The target is the chromosome partitioning protein ParB from Eubacteriales.

Target sequence: MDKRGFTWLDASQIQPSQFYINREKLKALEEGFDPKLFEPIPVKHMGQRLVMTDGHTRACYLILEGYRSIPVIEETADLNWEAYRINVKDCQRRGVLSALDLPACIVSPKVFKERWDSYCDEVQSLVDASPSASVAASSYTPG

Starting nanobody (VHH), numbered sequentially along the chain: QVQLQESGGGLVQAGGSLRLSCAASGNTSSIRTTGWYRQAPGKEREFVAAINIDDMTFYADSVKGRFTISRDNAKNTVYLQMNSLKPEDTAVYYCASNVLRYWGQGTQVTVSS

This is the structural model for those sequences.
């Protein structure tokens, strides 16, 4: 096991929670890539799936670079899991079923802002309307 | 330094086929990923397809099942076979190498109805 405590998992076994990849973020990551500074992909067990909570652009980069496995670490923050469940369901409806599907999700910065930001606002509204939405300390920051 | 040159664009009727080529020269051993992007007038440049060094392929939903990307390493060339073309496929097609680092000049594809 890596001394940093993260594991390399087959990319086909990891479920995204995001279905748009910002092309300019991907470009910036490639231009500044340093393997010594690469952060592992945070993942959380949600039901029968291991779900990415962040790092979708980083995972997309690794897949494009020919990696079949990606480095992961357990997500320890208490995030808005109801929102993540909605995100995952919508990824699955769109055919985004593993990290291997992320390169097909690359869009322009304009499309990303117009579509992803609006989607996140919509999901937050649905979560806020839930009876359990008053639970303190939850935050929603899609990856 | 890598240079990319697209070819194979042209005018085709809806339902027809074209095959684009992206020939690489220069430091071709440094190429890891080659992809195709397209830009229609008044629209943002969008992802079409990519092939990585491990021969995994990726496609935008709008072209999946119709387009096939492939690579011939002996010729340092990546191909995009475009079948069942639609007027909405009309665009300038660009190849890019190492994600988005190197770009070709583009080749026009026009699909008439």
């Amino acid at each position: 096991m890596d001394k940093r405590g993260f594991t390399w998992l087959d990319a086909s076994q990891i479920q995204p929670s995001q279905f748009y990849i910002n092309r300019e973020k991907l470009k910036a990551l490639e231009e500044g890539f340093d393997p010594k500074l690469f952060e592992p992909i945070p993942v959380k067990h949600m039901g029968q799936r291991l779900v990415m909570t962040d790092g979708h652009t980083r995972a997309c980069y690794l897949i494009l670079e020919g990696y079949r496995s990606i480095p992961v670490i357990e997500e320890t923050a208490d995030l808005n899991w109801e929102a993540y469940r909605i995100n995952v369901k919508d990824c699955q409806r769109r055919g985004v079923l593993s990290a291997l599907d992320l390169p097909a999700c690359i869009v322009s910065p304009k499309v990303f802002k117009e579509r992803w930001d609006s989607y996140c606002d919509e999901v937050q509204s649905l979560v806020d309307a839930s009876p359990s939405a008053s639970v303190a300390a939850s935050s929603y920051t899609p990856g | 330094q890598v240079q990319l040159q697209e070819s194979g664009g042209g005018l085709v009727q809806a339902g027809g086929s074209l095959r684009l080529s992206c020939a690489a020269s220069g430091n071709t051993s440094s190429i890891r990923t080659t992809g195709w992007y397209r830009q229609a007038p008044g629209k943002e440049r969008e992802f079409v397809a990519a092939i990585n060094i491990d021969d995994m392929t990726f496609y935008a939903d709008s072209v999946k099942g119709r387009f096939t990307i492939s690579r011939d390493n002996a010729k340092n060339t990546v191909y995009l076979q475009m079948n069942s073309l639609k007027p909405e496929d009309t665009a300038v097609y660009y190849c890019a190498s190492n994600v988005l680092r190197y770009w070709g000049q583009g080749t026009q594809v026009t699909v008439s109805s």

All structures and outcomes described here come from prediction, and none has been measured.

The first mutant carries the binder replacements R32N and F58M, and the calculation strongly disfavors it relative to the starting design, which is the reference until a mutant improves on it. In the reference, R32 in CDR1 forms a salt bridge with target E65, while F58 in CDR2 rests on the nonpolar target residues I63, L64 and P103. The mutant gives up both the charge and the ring, but it cannot be placed reliably on ParB, so its contacts are unknown.

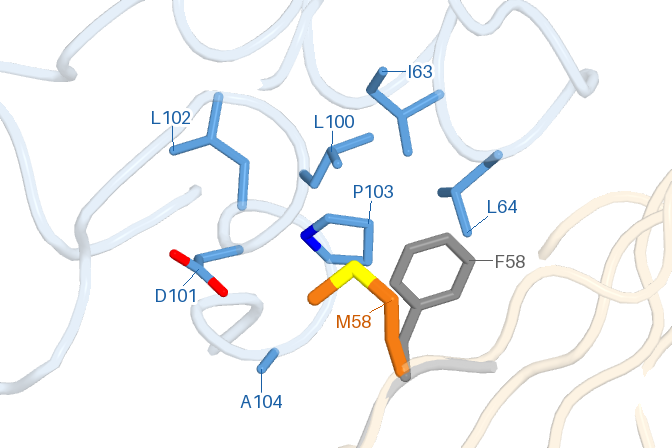
F58M laid onto the reference pose near target I63, L64 and P103, with the old side chain in gray, the new one in orange and target residues in blue. In every panel, a dashed line is a polar contact in that particular model; some don't hold up in repeat predictions, and the text doesn't count them.

Pairing R32N with T33V is also strongly disfavored. Binder T33 lies against target L64 and hydrogen bonds to its backbone. Valine is similar in size but lacks the hydroxyl, so this bond may be lost along with the salt bridge. No dependable complex emerges to confirm this.

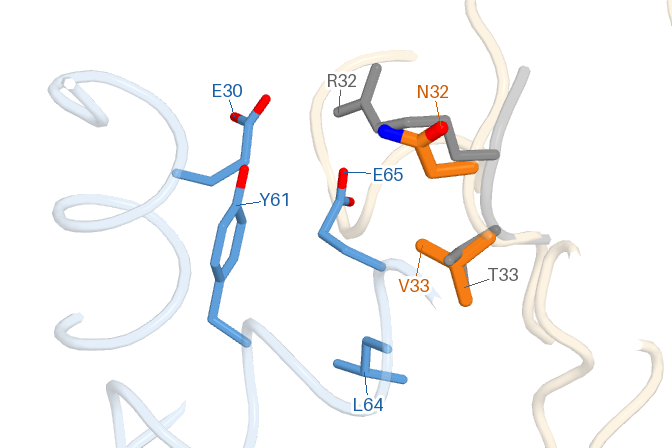
R32N and T33V superimposed on the reference pose beside target L64 and E65.

The single replacement L100I in CDR3 is heavily disfavored by the calculation. The binder's leucine lies along target R23 and K27, whose long side chains offer nonpolar surface beneath their charged tips. Isoleucine only moves the branch nearer the backbone, yet the binding mode becomes uncertain, suggesting that shape matters here beyond hydrophobicity.

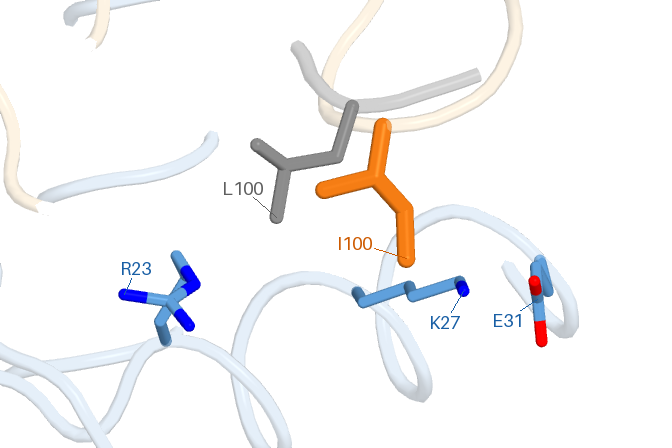
Binder L100I overlaid on the reference pose with target R23, K27 and E31.

With V99Y and L100Y together, the design is disfavored by a wide margin. Binder V99 sits among target L26, E30, Y61 and L64. Adjacent tyrosines may be too bulky for this helical surface, although the mutant has no reliable placement in which to check.

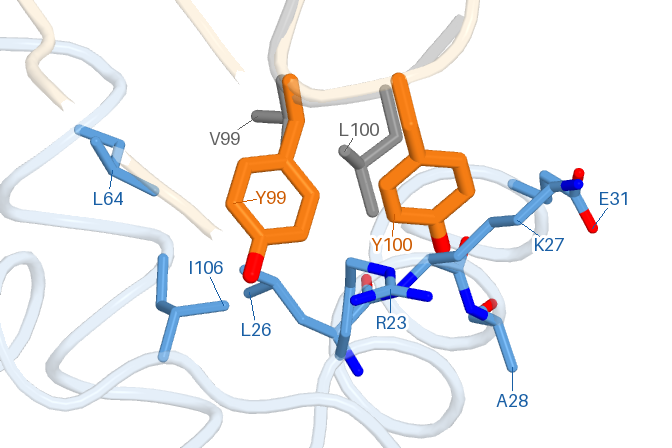
V99Y and L100Y laid onto the reference pose near target R23, L26, K27 and L64.

The mutant combining T33Y and D54V is favored by the calculation and becomes the reference. Binder Y33 keeps the contact with target L64 without threonine's hydrogen bond, while position 54 in CDR2 trades a salt bridge with target R68 for contact with G66. In the binder framework, E44 gains a salt bridge to target K110, and R45 loses its backbone bond to target R23. The original polar contacts at 33 and 54 thus appear dispensable, though neither replacement can be credited alone.

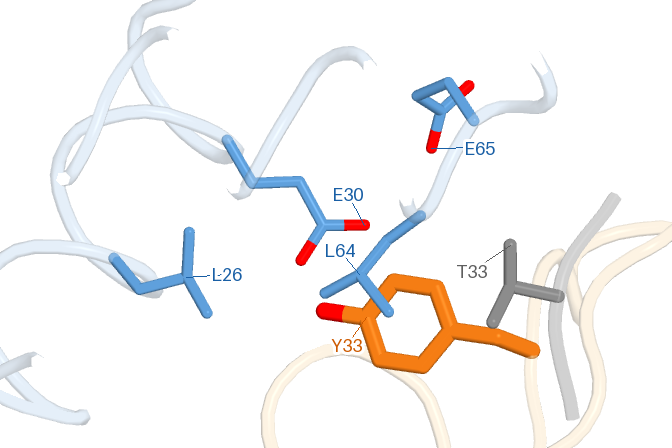
T33Y with target L26, E30, L64 and E65.

On this background, R32Y with M56T is strongly disfavored. Tyrosine cannot form the salt bridge to target E65, and threonine may be too short to reach target G66 and R68 as methionine does. Both explanations are inferences, since the prediction settles on no clear complex.

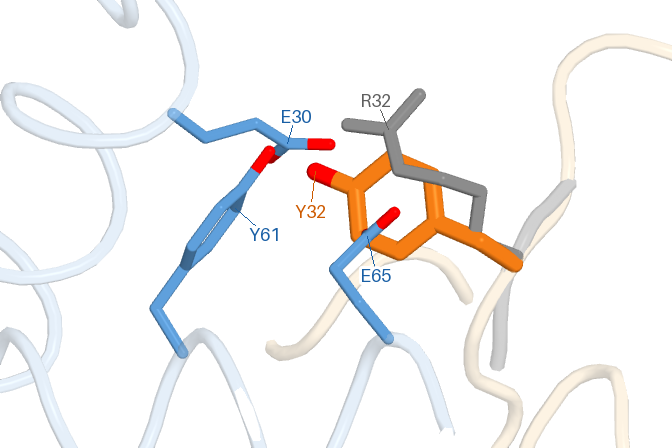
R32Y superimposed on the reference pose near target E30, Y61 and E65.

When R32N accompanies V99W, the calculation sharply disfavors the result. Binder V99 now touches target L26, K27 and E30, and a large indole could crowd that site, as tyrosine may have done. The mutant's position is unresolved, and crowding cannot be separated from the change at 32.

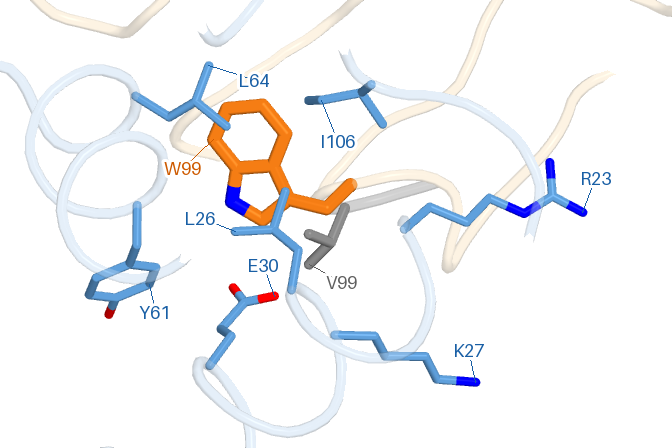
V99W overlaid on the reference pose among target L26, K27, E30, Y61 and L64.

V54Q alone is favored, and this mutant is the new reference. Glutamine preserves the contact with target G66, and its backbone gains a hydrogen bond to target R68. An unbranched linker ending in a polar amide may let CDR2 settle against this target loop more comfortably than valine does.

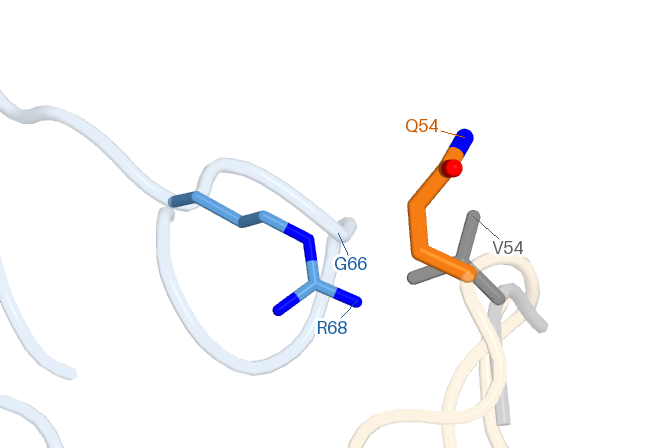
V54Q beside target G66 and R68.

The replacements F58V and Y59L together are strongly disfavored. Binder F58 covers target I63 and P103, whereas Y59 only grazes target A104. Shrinking the ring at 58 is therefore a plausible cause, but the mutant yields no trustworthy arrangement, and a structural role for Y59 remains possible.

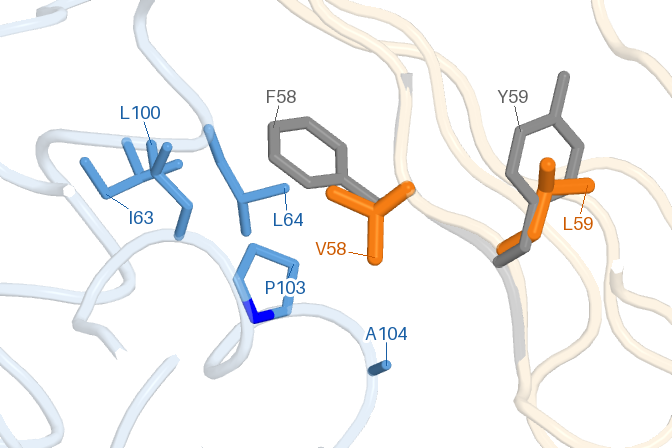
F58V and Y59L laid onto the reference pose near target I63, P103 and A104.

Introducing M56F with N98Q gives a mutant that the calculation heavily disfavors. In the reference, M56 meets target G66 and R68, and N98 in CDR3 lies just within reach of target E30. A rigid ring or a longer amide might fit poorly, but the new contacts are too uncertain to explain the result.

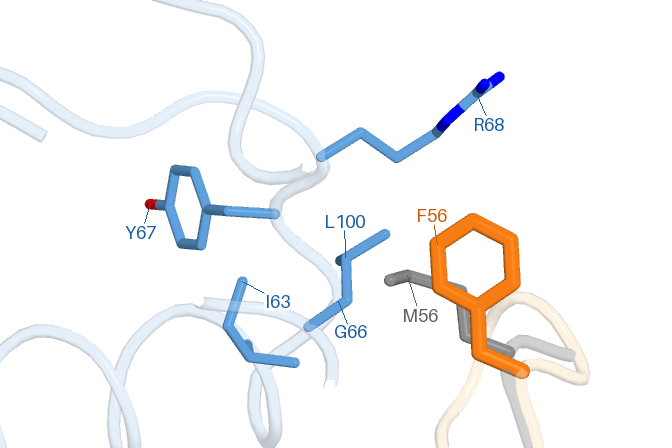
M56F with target I63, G66, Y67, R68 and L100.

N52L combined with M56D is likewise strongly disfavored. Binder N52 hydrogen bonds to the backbone of target I63, which a leucine side chain cannot do. Aspartate at 56 could in principle pair with target R68, but it sacrifices methionine's reach and nonpolar surface, and no credible complex is predicted.

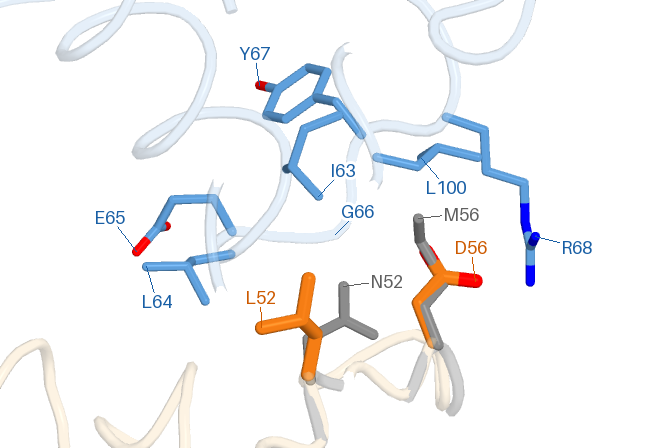
N52L and M56D superimposed on the reference pose near target I63, G66 and R68.

The mutant bearing R32N and M56Q is disfavored by a large margin. In the current reference, R32 engages both the carboxylate and the backbone of target E65, which the short, neutral asparagine is unlikely to match. Glutamine also places a more polar group by target G66 and R68. Without a reliable placement, the cause stays open.

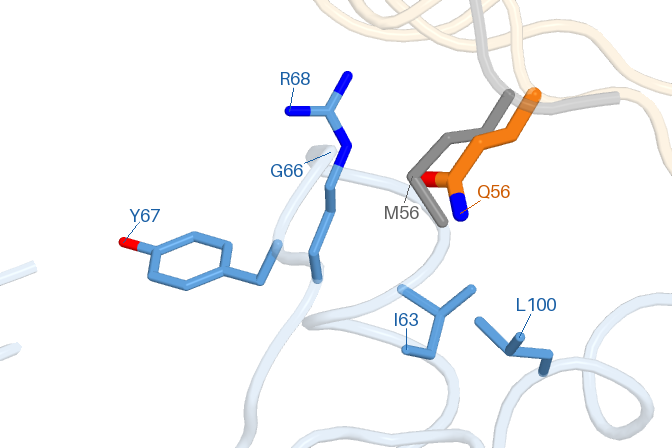
M56Q beside target I63, G66, Y67 and R68.

R32P together with N98T is favored by the calculation, and both are carried forward. Proline still touches target E65 but loses the salt bridge and hydrogen bond, while T98 turns a marginal contact with target E30 into a hydrogen bond. Binder R45 regains its bond to target R23, and binder E44 exchanges its salt bridge for simple contact with target S108 and K110. Arginine at 32 is therefore not essential, despite the earlier losses. Proline may stiffen CDR1 and threonine may anchor CDR3, but their contributions are not separated.

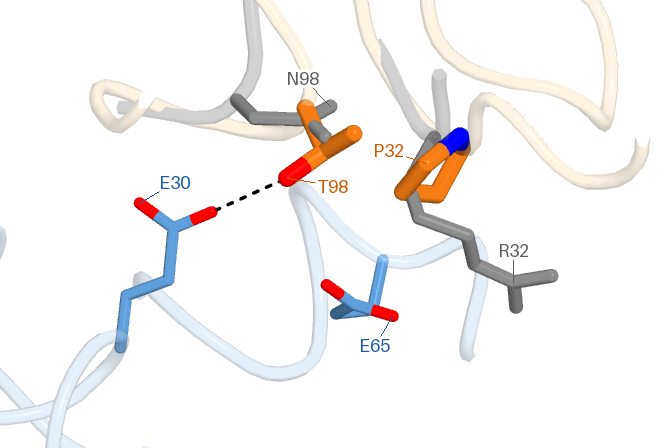
R32P and N98T with target E30 and E65.

For L100M with R101K, the outcome is a strongly disfavored design. Binder L100 lies against target R23, L26 and K27 and bonds through its backbone to E30, whereas methionine retains only the R23 contact. Binder R101 holds target E30 through a salt bridge and backbone hydrogen bonds, while lysine finds no stable partner. The bond from binder T98 to E30 also disappears. Preserving hydrophobicity and charge seems insufficient to keep CDR3 seated.

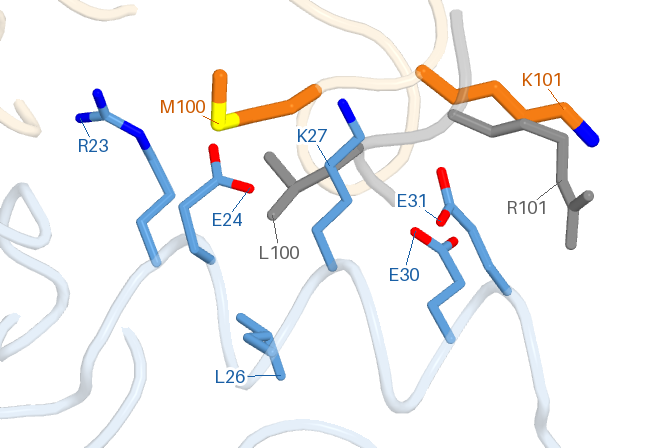
L100M and R101K near target R23, L26, K27 and E30.

The double replacement M56W and F58W is favored and becomes the reference. Where M56 touched only target R68, W56 spreads across target I63, Y67, R68 and L100. W58 keeps target I63 and P103, adds A104, and hydrogen bonds to the backbone of the target's L100. Tryptophan's broad face and ring NH plausibly suit this largely nonpolar patch with an accessible backbone, although the gain belongs to the pair.

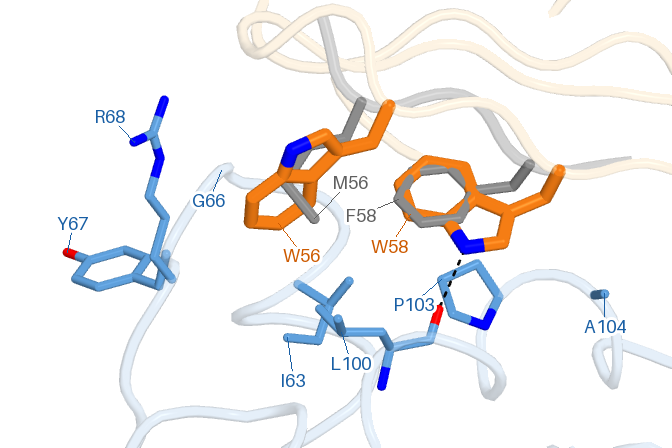
M56W and F58W against target I63, Y67, R68, L100, P103 and A104.

A mutant with W56I and L100T is heavily disfavored by the calculation. Isoleucine merely brushes target R68, leaving the rest of tryptophan's patch. Threonine contacts target K27 and hydrogen bonds to E30 but no longer reaches R23 or L26, and neighboring binder R101 loses much of its hold on E30. Both smaller side chains appear to underfill their sites.

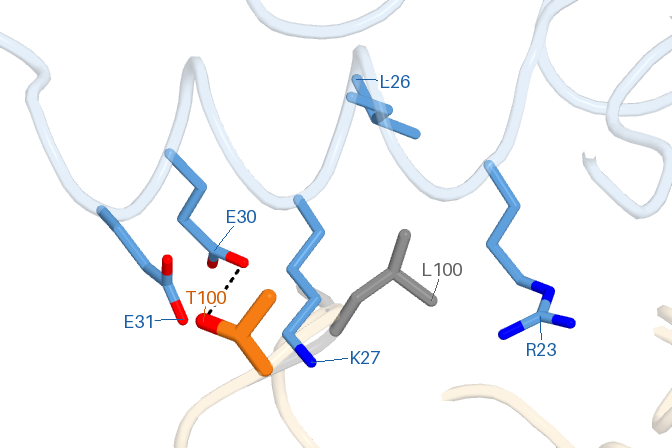
Binder L100T with target R23, L26, K27 and E30.

On its own, Q54G is strongly disfavored. In this reference, Q54 lies against target G66 and hydrogen bonds to its backbone. Glycine removes the side chain and adds flexibility to CDR2, and either effect could explain why the mutant has no well-defined position on ParB.

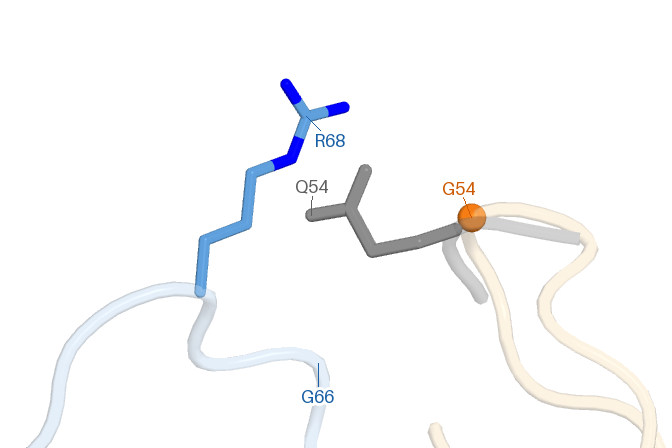
Q54G overlaid on the reference pose beside target G66 and R68.

Combining Y33T with W56R produces a design that the calculation sharply disfavors. The first restores the original threonine beside target L64, and the second brings a positive charge close to target R68 in place of tryptophan's broad contact. Repulsion and lost nonpolar surface are reasonable suspects, but no dependable structure distinguishes them from the reversion.

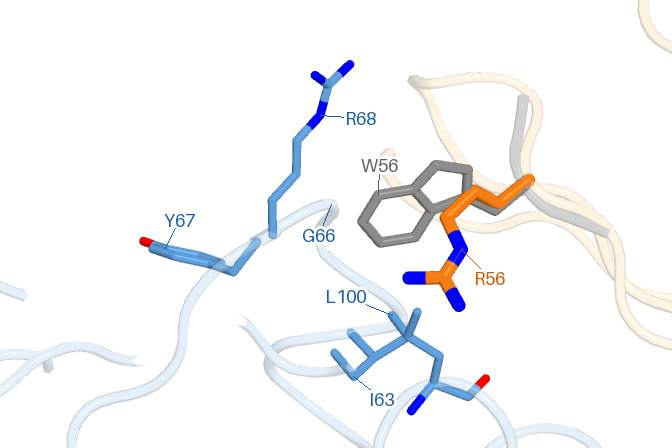
W56R laid onto the reference pose near target I63, Y67, R68 and L100.

The best design overall is the mutant that introduced the two tryptophans, which differs from the start by R32P, T33Y, D54Q, M56W, F58W and N98T. The calculation strongly favors it over the starting nanobody and predicts its interface with confidence.

Final sequence: QVQLQESGGGLVQAGGSLRLSCAASGNTSSIPYTGWYRQAPGKEREFVAAINIQDWTWYADSVKGRFTISRDNAKNTVYLQMNSLKPEDTAVYYCASTVLRYWGQGTQVTVSS

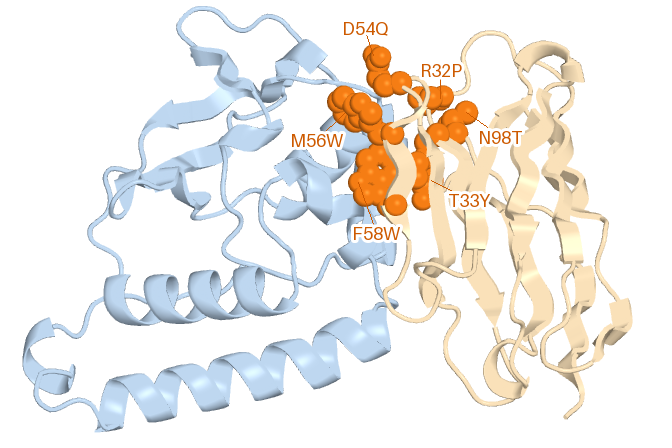
The whole final complex, with the target in pale blue, the binder in pale orange and side chains that differ from the start as orange spheres.

The predictions favor a binder that engages two neighboring regions of ParB. On the helix bearing target R23, L26, K27 and E30, they favor a closely fitted CDR3: compact valine at 99, leucine at 100 and arginine at 101, with T98 and the loop backbone adding hydrogen bonds to E30. On the patch around target I63, Y67, L100 and P103, they favor tryptophans at binder 56 and 58, flanked by the neutral amides N52 and Q54, which bond to the target backbone. Binder P32 and Y33 rest against target E65 and L64, while framework residues Y37, E44, R45 and F47 extend the interface.

The predictions argue most directly against isoleucine at binder 100 and glycine at 54, each tested alone. Paired replacements suggest also avoiding large aromatics at 99, lysine at 101, leucine at 52, asparagine or tyrosine at 32, small or charged residues at 56, and loss of the ring at 58. The starting salt bridges to target E65 and R68 can be given up in favored designs, whereas the final design keeps and reinforces the hold on target E30.